# A minibinder against bacterial thioredoxin 1: design review

The starting design was an 88-residue helical minibinder that lay with its second and third helices against bacterial thioredoxin 1, at a site made largely of loops. All structures and outcomes described here came from computation, and none was measured in an experiment.

Target sequence: MAFEPDQTPPTRDELDKTTGTVVVQFGTGWCGYCNRFAPIFERLVKQYPDVQPIWVEDGPGRVLGRTFKVKLWPTLVFLKDGKVVTQLVRPTEAEAAAAFAEITS

Starting binder sequence: SKKKKKLAKEAYKKFKKEIEKAKSLKELRMVGGDAYQLKAEYREKPNPKLEKEIDKLFEELGNEEDIKKARKIAKKLLKVIKEFVASQ

Backbone model:
């Protein structure tokens, strides 16, 4: 599986107004780290169906990642009721799994 | 810092080898995308000229369909990234 971003990313304001648990993955299909992480993320998303996943393209001219100060890919931003709970940069499987478990506990 | 710059030099050597060994556009683009992130990782002060050139080359690599031309773009991208990091 490869990193496949959603065509129309949400705005920051739209994310701030979400309810429930959301995880946003920033990356690009041209990123080796992102493509190696993709199967790990897919497995975790299936394991935690109450967490809504969003895939966001980042790169030149892309603004949403700037609002979370994303610098490296993949970066995971976990939100609960519109508030950032944690942000992970190039996580291991164990780190990502722990964040999914924590936000749903 | 001196440790940070040493780690960047090691990454440059790794990406240079990967560009030379790449056998497809997909491999070249992935190396380019990983190398592109060094700009953000090692940025401490603005360098608009080099930052714009890095962004341009990254986009050109993604759009190029000839593997020989793409390899040249990837090599140039890596060189400009090295210059940018050295300027930090």
């Amino acid at each position: 599986m490869a990193f496949e971003p959603d065509q129309t990313p949400p705005t920051r304001d739209e994310l701030d107004k979400t309810t429930g648990t959301v995880v946003v993955q920033f990356g690009t299909g041209w990123c080796g780290y992102c493509n190696r992480f993709a199967p790990i993320f897919e497995r975790l998303v299936k394991q935690y169906p109450d967490v809504q996943p969003i895939w966001v393209e980042d790169g030149p001219g892309r603004v949403l990642g700037r609002t979370f100060k994303v610098k490296l890919w993949p970066t995971l931003v976990f939100l609960k009721d519109g508030k950032v709970v944690t942000q992970l940069v190039r996580p291991t499987e164990a780190e990502a799994a722990a964040a999914f478990a924590e936000i749903t506990s | 810092s001196k440790k940070k710059k040493k780690l960047a030099k090691e990454a440059y050597k790794k990406f240079k080898k990967e560009i030379e060994k790449a056998k497809s556009l997909k491999e070249l683009r992935m190396v380019g995308g990983d190398a592109y992130q060094l700009k953000a990782e090692y940025r401490e002060k603005p360098n608009p000229k080099l930052e714009k050139e890095i962004d341009k080359l990254f986009e050109e690599l993604g759009n190029e369909e000839d593997i020989k031309k793409a390899r040249k773009i990837a090599k140039k991208l890596l060189k400009v990234i090295k210059e940018f990091v050295a300027s930090q």

On the binder's second helix, M30 rested against target G32 and N35, and G33 shared a backbone hydrogen bond with target W30. Binder D34 hydrogen-bonded to the backbone of target G32 and Y33 and formed a salt bridge with target R36. Binder Y36 lay against target P60 and W73, while Q37 hydrogen-bonded to the target's W73 backbone and R90. Further along, A40 and E41 met target K71 and L72, respectively. From the third helix, D55, F58 and E59 gathered around target P60, with F58 also reaching W30.

Each candidate carried swaps in the binder and was compared with the reference, meaning the best design up to that point.

## The binder's loop and the edges of the site

The candidate E18→M/R43→D ranked about level with the reference and was not kept. Position 18, on the first helix, made no lasting contact with the target as either residue. In the loop, D43 gained a backbone hydrogen bond to target K71 that arginine had not made. Elsewhere, binder E41 gained a salt bridge to target R90, M30 shifted from target G32 to W30, and D34 lost its bond to target Y33. These gains and losses may have offset each other.

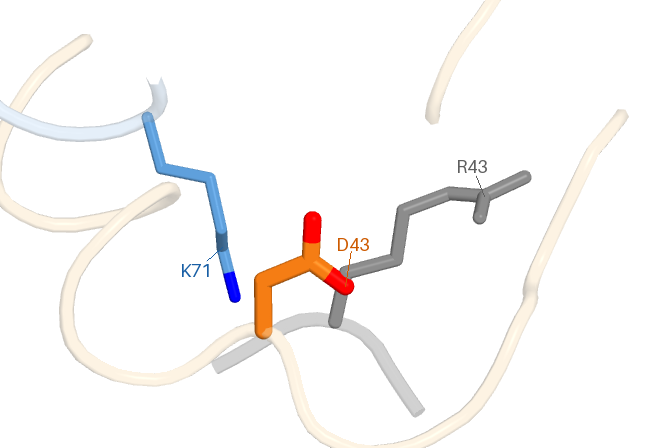
R43→D beside target K71, with the old side chain in gray, the new one in orange and the target's residues in blue. Throughout, dashed lines are the polar contacts of just the one model drawn; some don't hold up in repeat predictions, and the text doesn't count them.

R43→D/G62→A came out behind in the prediction. This time D43 found no stable partner, while the methyl group added at position 62 pressed against target W30. Binder M30 again reached W30 and E41 again paired with target R90, but binder G33 lost its backbone bond to W30. Crowding around the tryptophan was a possible cause, although neither swap was tested alone.

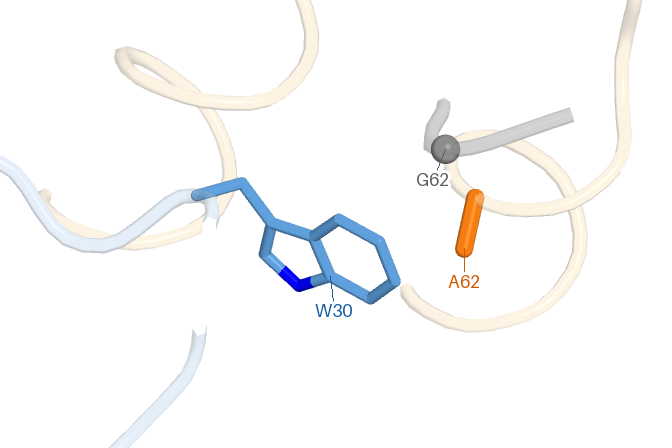
G62→A on the binder's third helix, with target W30.

## The second helix, facing target G32, P60 and W73

Y36→N/Q37→M ranked far lower, and the binder could no longer be placed reliably on the target. Asparagine lacked the broad ring that Y36 had laid against target P60 and W73. Methionine had no amide to reproduce the hydrogen bonds from Q37 to the target's W73 backbone and R90. Either loss could have accounted for the result.

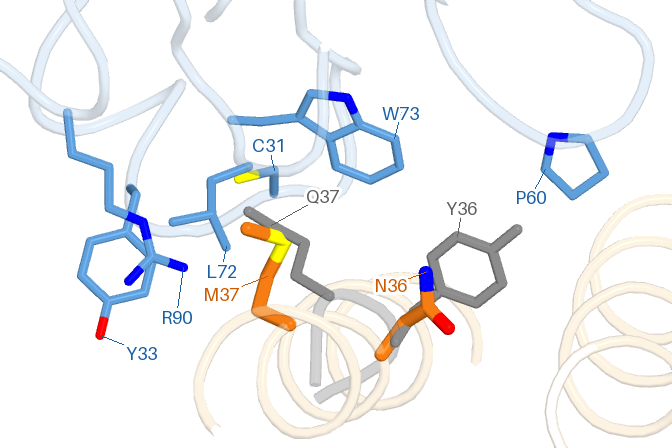
Y36→N/Q37→M among target P60, L72, W73 and R90.

With M30→K/Y36→N, the design fell far behind in the prediction and had no dependable binding mode. The tyrosine ring was again missing, and a charged lysine replaced the methionine that had rested on target G32 and N35. Keeping binder Q37 was therefore not enough to rescue this pair.

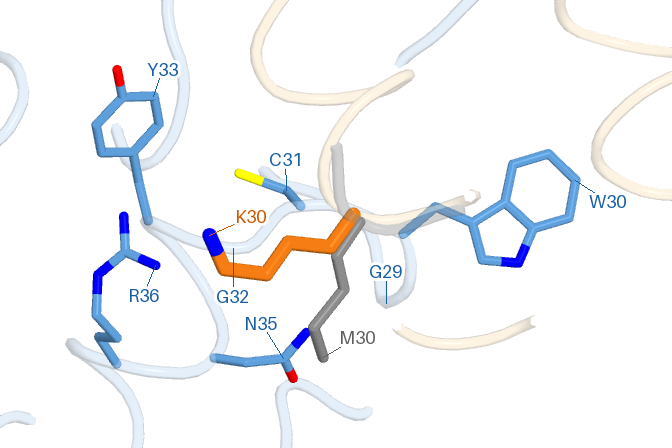
M30→K laid onto the reference's pose, near target W30, G32 and N35.

Y36→W/A40→D was predicted to be very harmful, leaving the binder's position uncertain. Tryptophan kept an aromatic face available for target P60 and W73 but needed more room than tyrosine. Aspartate put a charge where a small alanine had touched target K71. An acid beside a lysine might have looked attractive, but no benefit was evident in this combination.

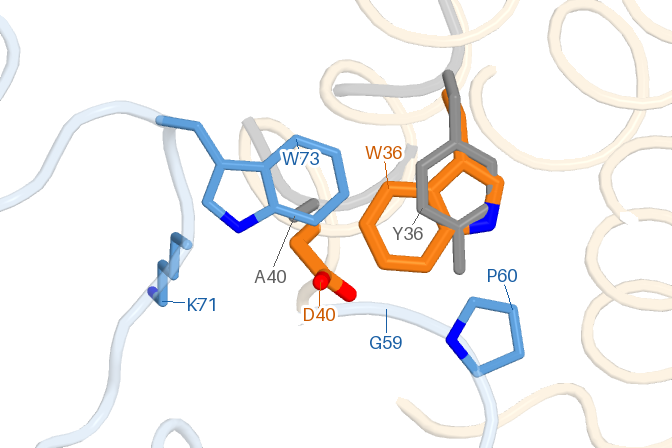
Y36→W/A40→D with target P60, K71 and W73.

D34→T/Y36→W also ranked far worse, though here the modelled contacts could be read. Binder W36 still lay against target P60 and W73. T34 kept the hydrogen bond to target G32 and the packing on Y33, but lost the bond to the Y33 backbone and the salt bridge to target R36. New contacts from binder M30 to target W30 and from E41 to target R90 did not compensate. The missing carboxylate, the larger ring or both may have been responsible.

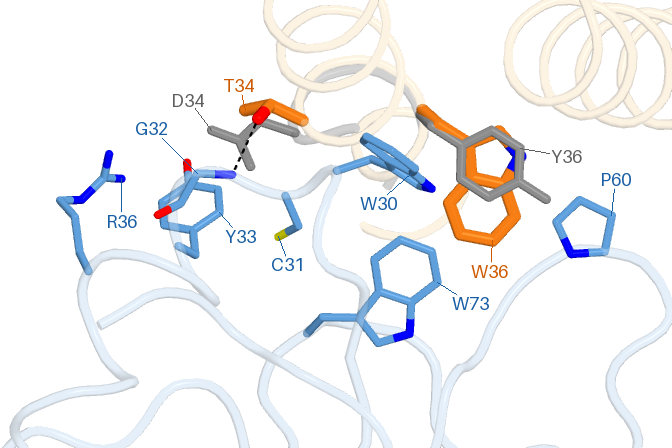
D34→T/Y36→W with target G32, Y33, R36, P60 and W73.

The pair R29→D/D34→F came out far behind, with no trustworthy placement in the prediction. Binder R29 had only grazed target W30, whereas D34 had been bonded to the backbone at the start of a target helix. Exposed backbone NH groups in such places generally suit a small acceptor like aspartate, and phenylalanine offered only bulk. The charge reversal at position 29 could also have contributed.

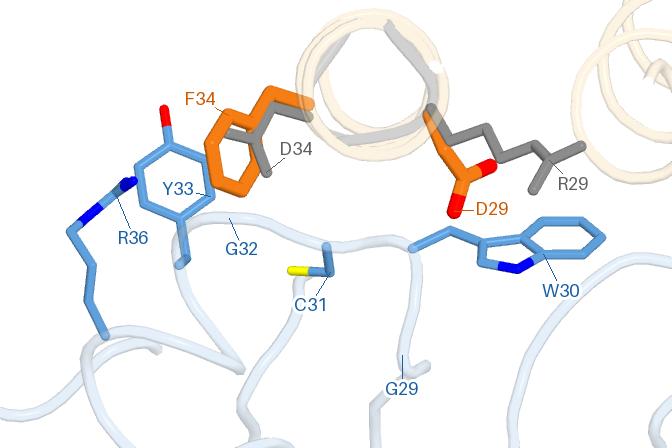
R29→D/D34→F laid onto the reference's pose, near target W30, G32, Y33 and R36.

Y36→P/F58→L ranked far lower and yielded no convincing complex. It removed the aromatic rings that had flanked target P60, with Y36 also covering target W73 and F58 covering target W30. Proline within the second helix could also have distorted the backbone carrying the neighboring contact residues.

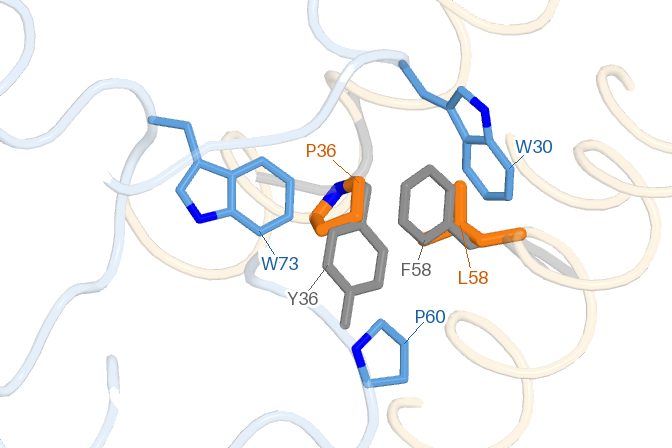
Y36→P/F58→L laid onto the reference's pose, with target W30, P60 and W73.

## The target's W73 backbone and R90

Q37→R/E59→M was predicted to be strongly harmful, and no reliable arrangement emerged. Glutamine's amide, able both to donate and to accept hydrogen bonds, had engaged the target's W73 backbone and R90. Arginine could only donate, and would have brought a positive charge toward R90. The effect of changing binder E59, which had leaned on target P60, could not be separated.

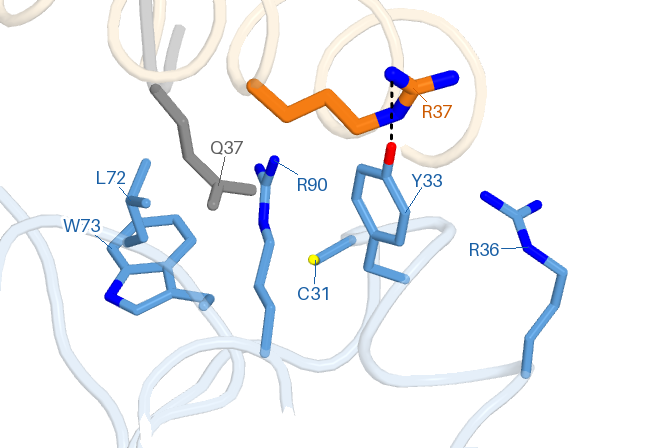
Q37→R with target Y33, L72, W73 and R90.

The candidate Q37→F/E41→Y ranked far worse, again without a credible docked position. Phenylalanine could not make the side-chain hydrogen bonds of Q37, and tyrosine placed a large ring where E41 had met target L72. The result suggested that extra aromatic surface was no substitute for a polar fit here.

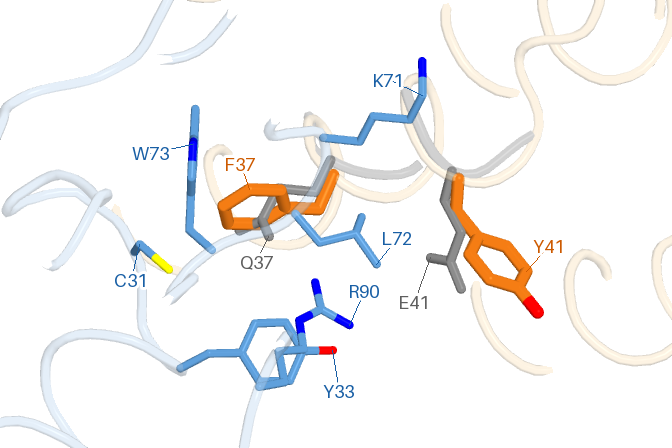
Q37→F/E41→Y laid onto the reference's pose, beside target L72, W73 and R90.

Q37→T/D55→Y landed far behind in the prediction, with the interface unresolved. Threonine was polar, but probably too short to span the distance that glutamine had covered to target W73 and R90. Tyrosine also added bulk where binder D55 had touched target P60, so the cause remained ambiguous.

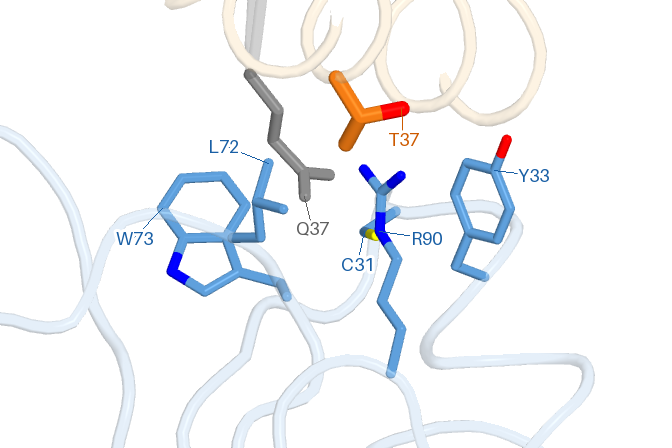
Q37→T with target L72, W73 and R90.

## The target's K71 to W73 loop

L7→I/R43→D ranked higher and became the reference, so both swaps were carried forward. Position 7 had no steady contact with the target before or after, while D43 gained the backbone hydrogen bond to target K71. Binder E41 paired with target R90, and M30 moved from target G32 to W30. The bonds from binder G33 to target W30 and from D34 to target Y33 disappeared. Much of this had also happened with E18→M/R43→D, which ranked level, so the contacts did not explain the gain. An effect of I7 on the binder's own packing was one possibility.

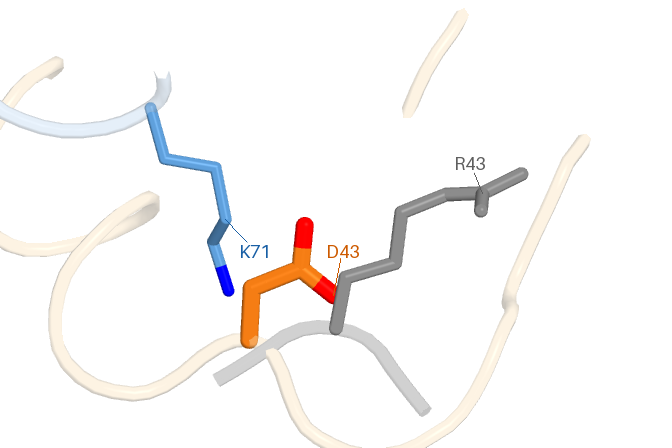
R43→D in the binder's loop, with target K71.

Against this new reference, Q37→D/E59→S ranked far lower and could not be positioned with confidence. Q37 had been lying against target L72 and W73 while bonding to the W73 backbone and R90. Aspartate might have attracted that arginine, but it was shorter and lacked the amide's donor group. Serine also left less side chain to meet target P60.

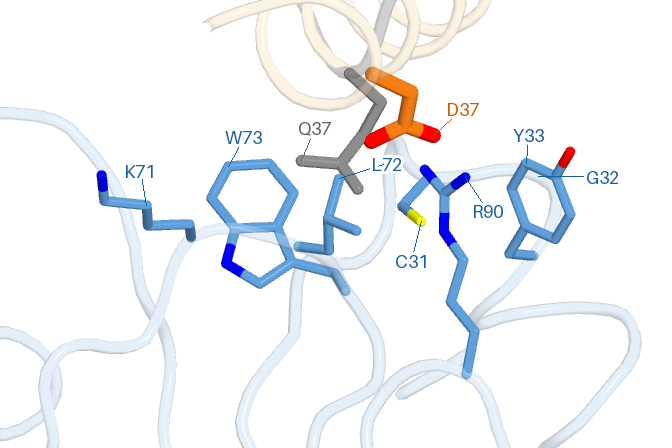
Q37→D with target K71, L72, W73 and R90.

## Around target W30

M30→L/G33→K came out far behind in the prediction, with no settled pose. Binder M30 had lain across target W30 and C31, and G33 had just brushed W30. A long lysine in place of glycine may have obstructed the close approach of the helix, though branched leucine could also have fitted differently from methionine.

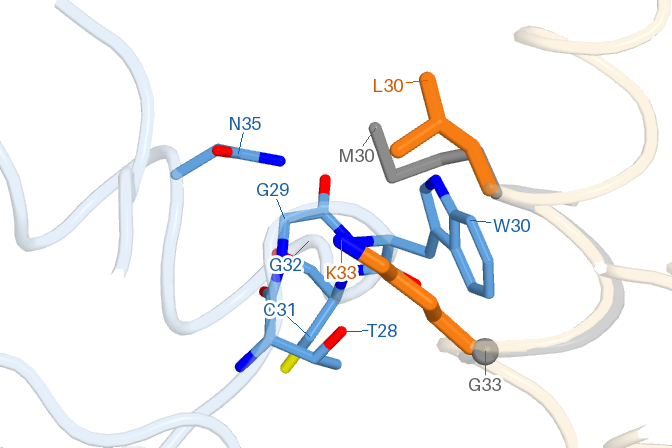
M30→L/G33→K laid onto the reference's pose, near target W30, C31 and G32.

L38→F/G62→A was predicted to be helpful, and both swaps joined the reference. Neither leucine nor phenylalanine at position 38 held a contact with the target, and A62 only skimmed target W30, as glycine had. The contacts thus offered no explanation. Since G62→A had earlier been part of a lower-ranked candidate, it could not be credited on its own. F38 and the helix-favoring alanine may together have steadied the binder's fold.

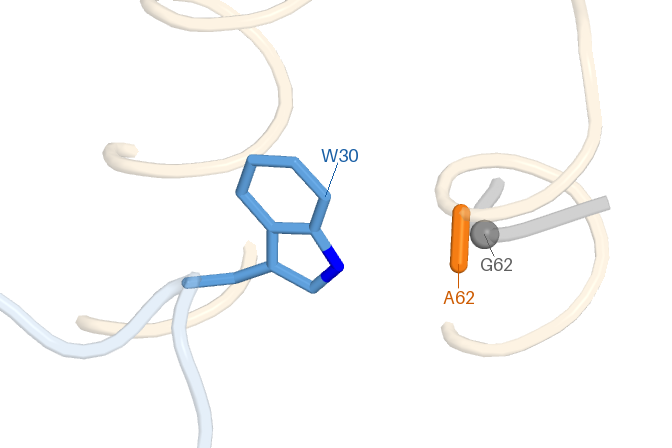
G62→A next to target W30.

R29→E/D34→N ranked far worse than the updated reference. The contacts looked unchanged: E29 lay against target W30 as arginine had, and N34 kept the hydrogen bond to the target's G32 backbone. Charge was a plausible cause, since one swap reversed it and the other removed it. That reading agreed with the earlier candidates altered at these positions, but did not identify which mattered more.

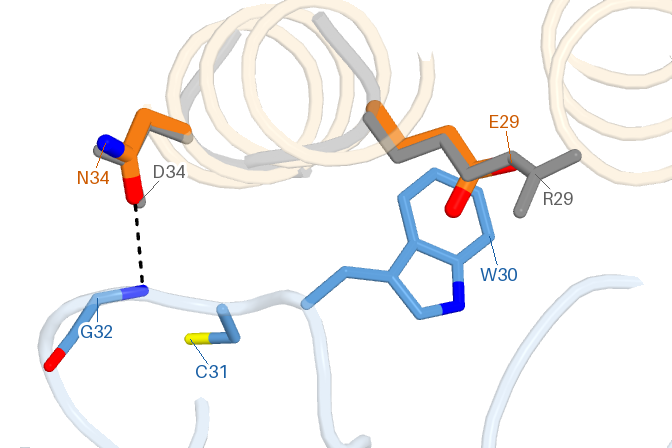
R29→E/D34→N with target W30, C31 and G32.

## The middle and ends of the second helix

Y36→M/Q37→I fell far behind in the prediction and gave no well-defined complex. In the reference, Y36 covered target P60 and W73, and Q37 bonded to the backbone of target K71 as well as to W73 and R90. The replacements were hydrophobic, but supplied neither a flat ring nor an amide, which probably left this patch poorly matched.

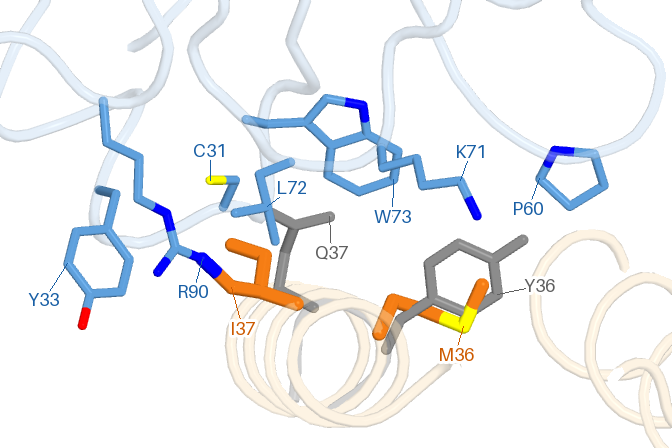
Y36→M/Q37→I with target P60, K71, W73 and R90.

M30→I/E41→M was predicted to be harmless but brought no gain, so the reference stood. I30 stayed against target W30 while giving up C31. M41 kept the contact with target L72 but lost the salt bridge to R90. Nonpolar packing appeared sufficient at these positions, at least in combination.

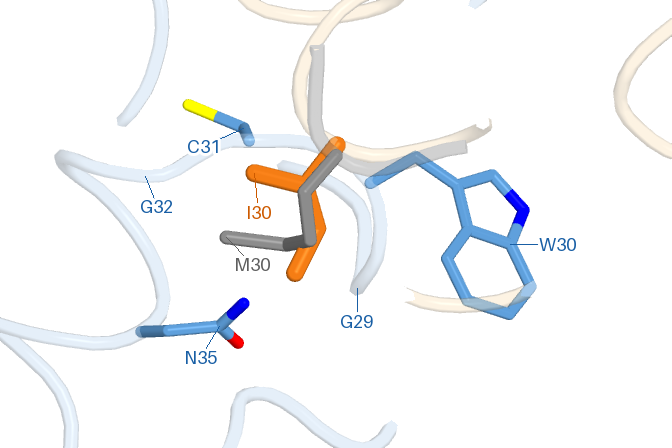
M30→I with target W30, C31 and G32.

## The interface as a whole

The best design overall came from the L38→F/G62→A candidate. It carried L7→I/L38→F/R43→D/G62→A relative to the start, ranked far higher than the starting design, and had a confidently predicted interface.

Final binder sequence: SKKKKKIAKEAYKKFKKEIEKAKSLKELRMVGGDAYQFKAEYDEKPNPKLEKEIDKLFEELANEEDIKKARKIAKKLLKVIKEFVASQ

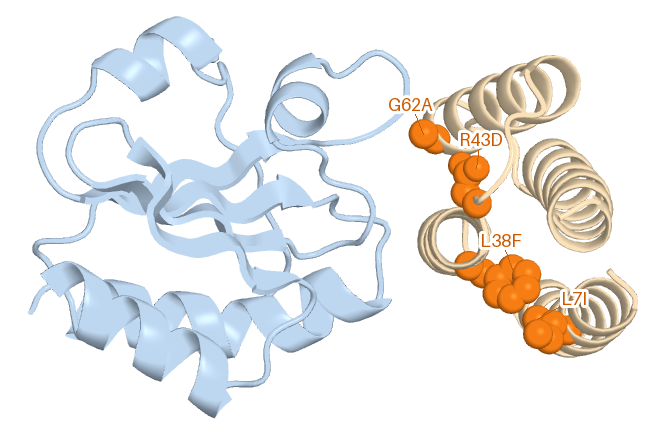
The whole final complex, with the target in pale blue, the binder in pale orange and the side chains that differ from the start as orange spheres.

None of the retained swaps made a steady target contact in the final model, so their benefit was probably indirect. Because swaps always came in pairs, the preferences of individual positions remained inferences.

At the center, the predictions favored tyrosine at binder position 36 against target P60 and W73, and glutamine at 37 to bond with the target's K71 and W73 backbone and R90. They also favored aspartate at 34 facing target G32, arginine at 29 against target W30, and glycine at 33. Binder D55, F58 and E59 completed the packing around target P60, although they were changed only alongside position 36 or 37. There was more latitude at position 30, where methionine or isoleucine covered target W30, and at 41, where glutamate or methionine met target L72.

Every candidate that replaced binder D34, Y36 or Q37 ranked far lower, even with a chemically similar residue, as did those with an acid at 29 or lysine at 33. The predictions favored avoiding such swaps, keeping the central ring and hydrogen-bonding groups intact, and seeking gains in the positions around and behind them.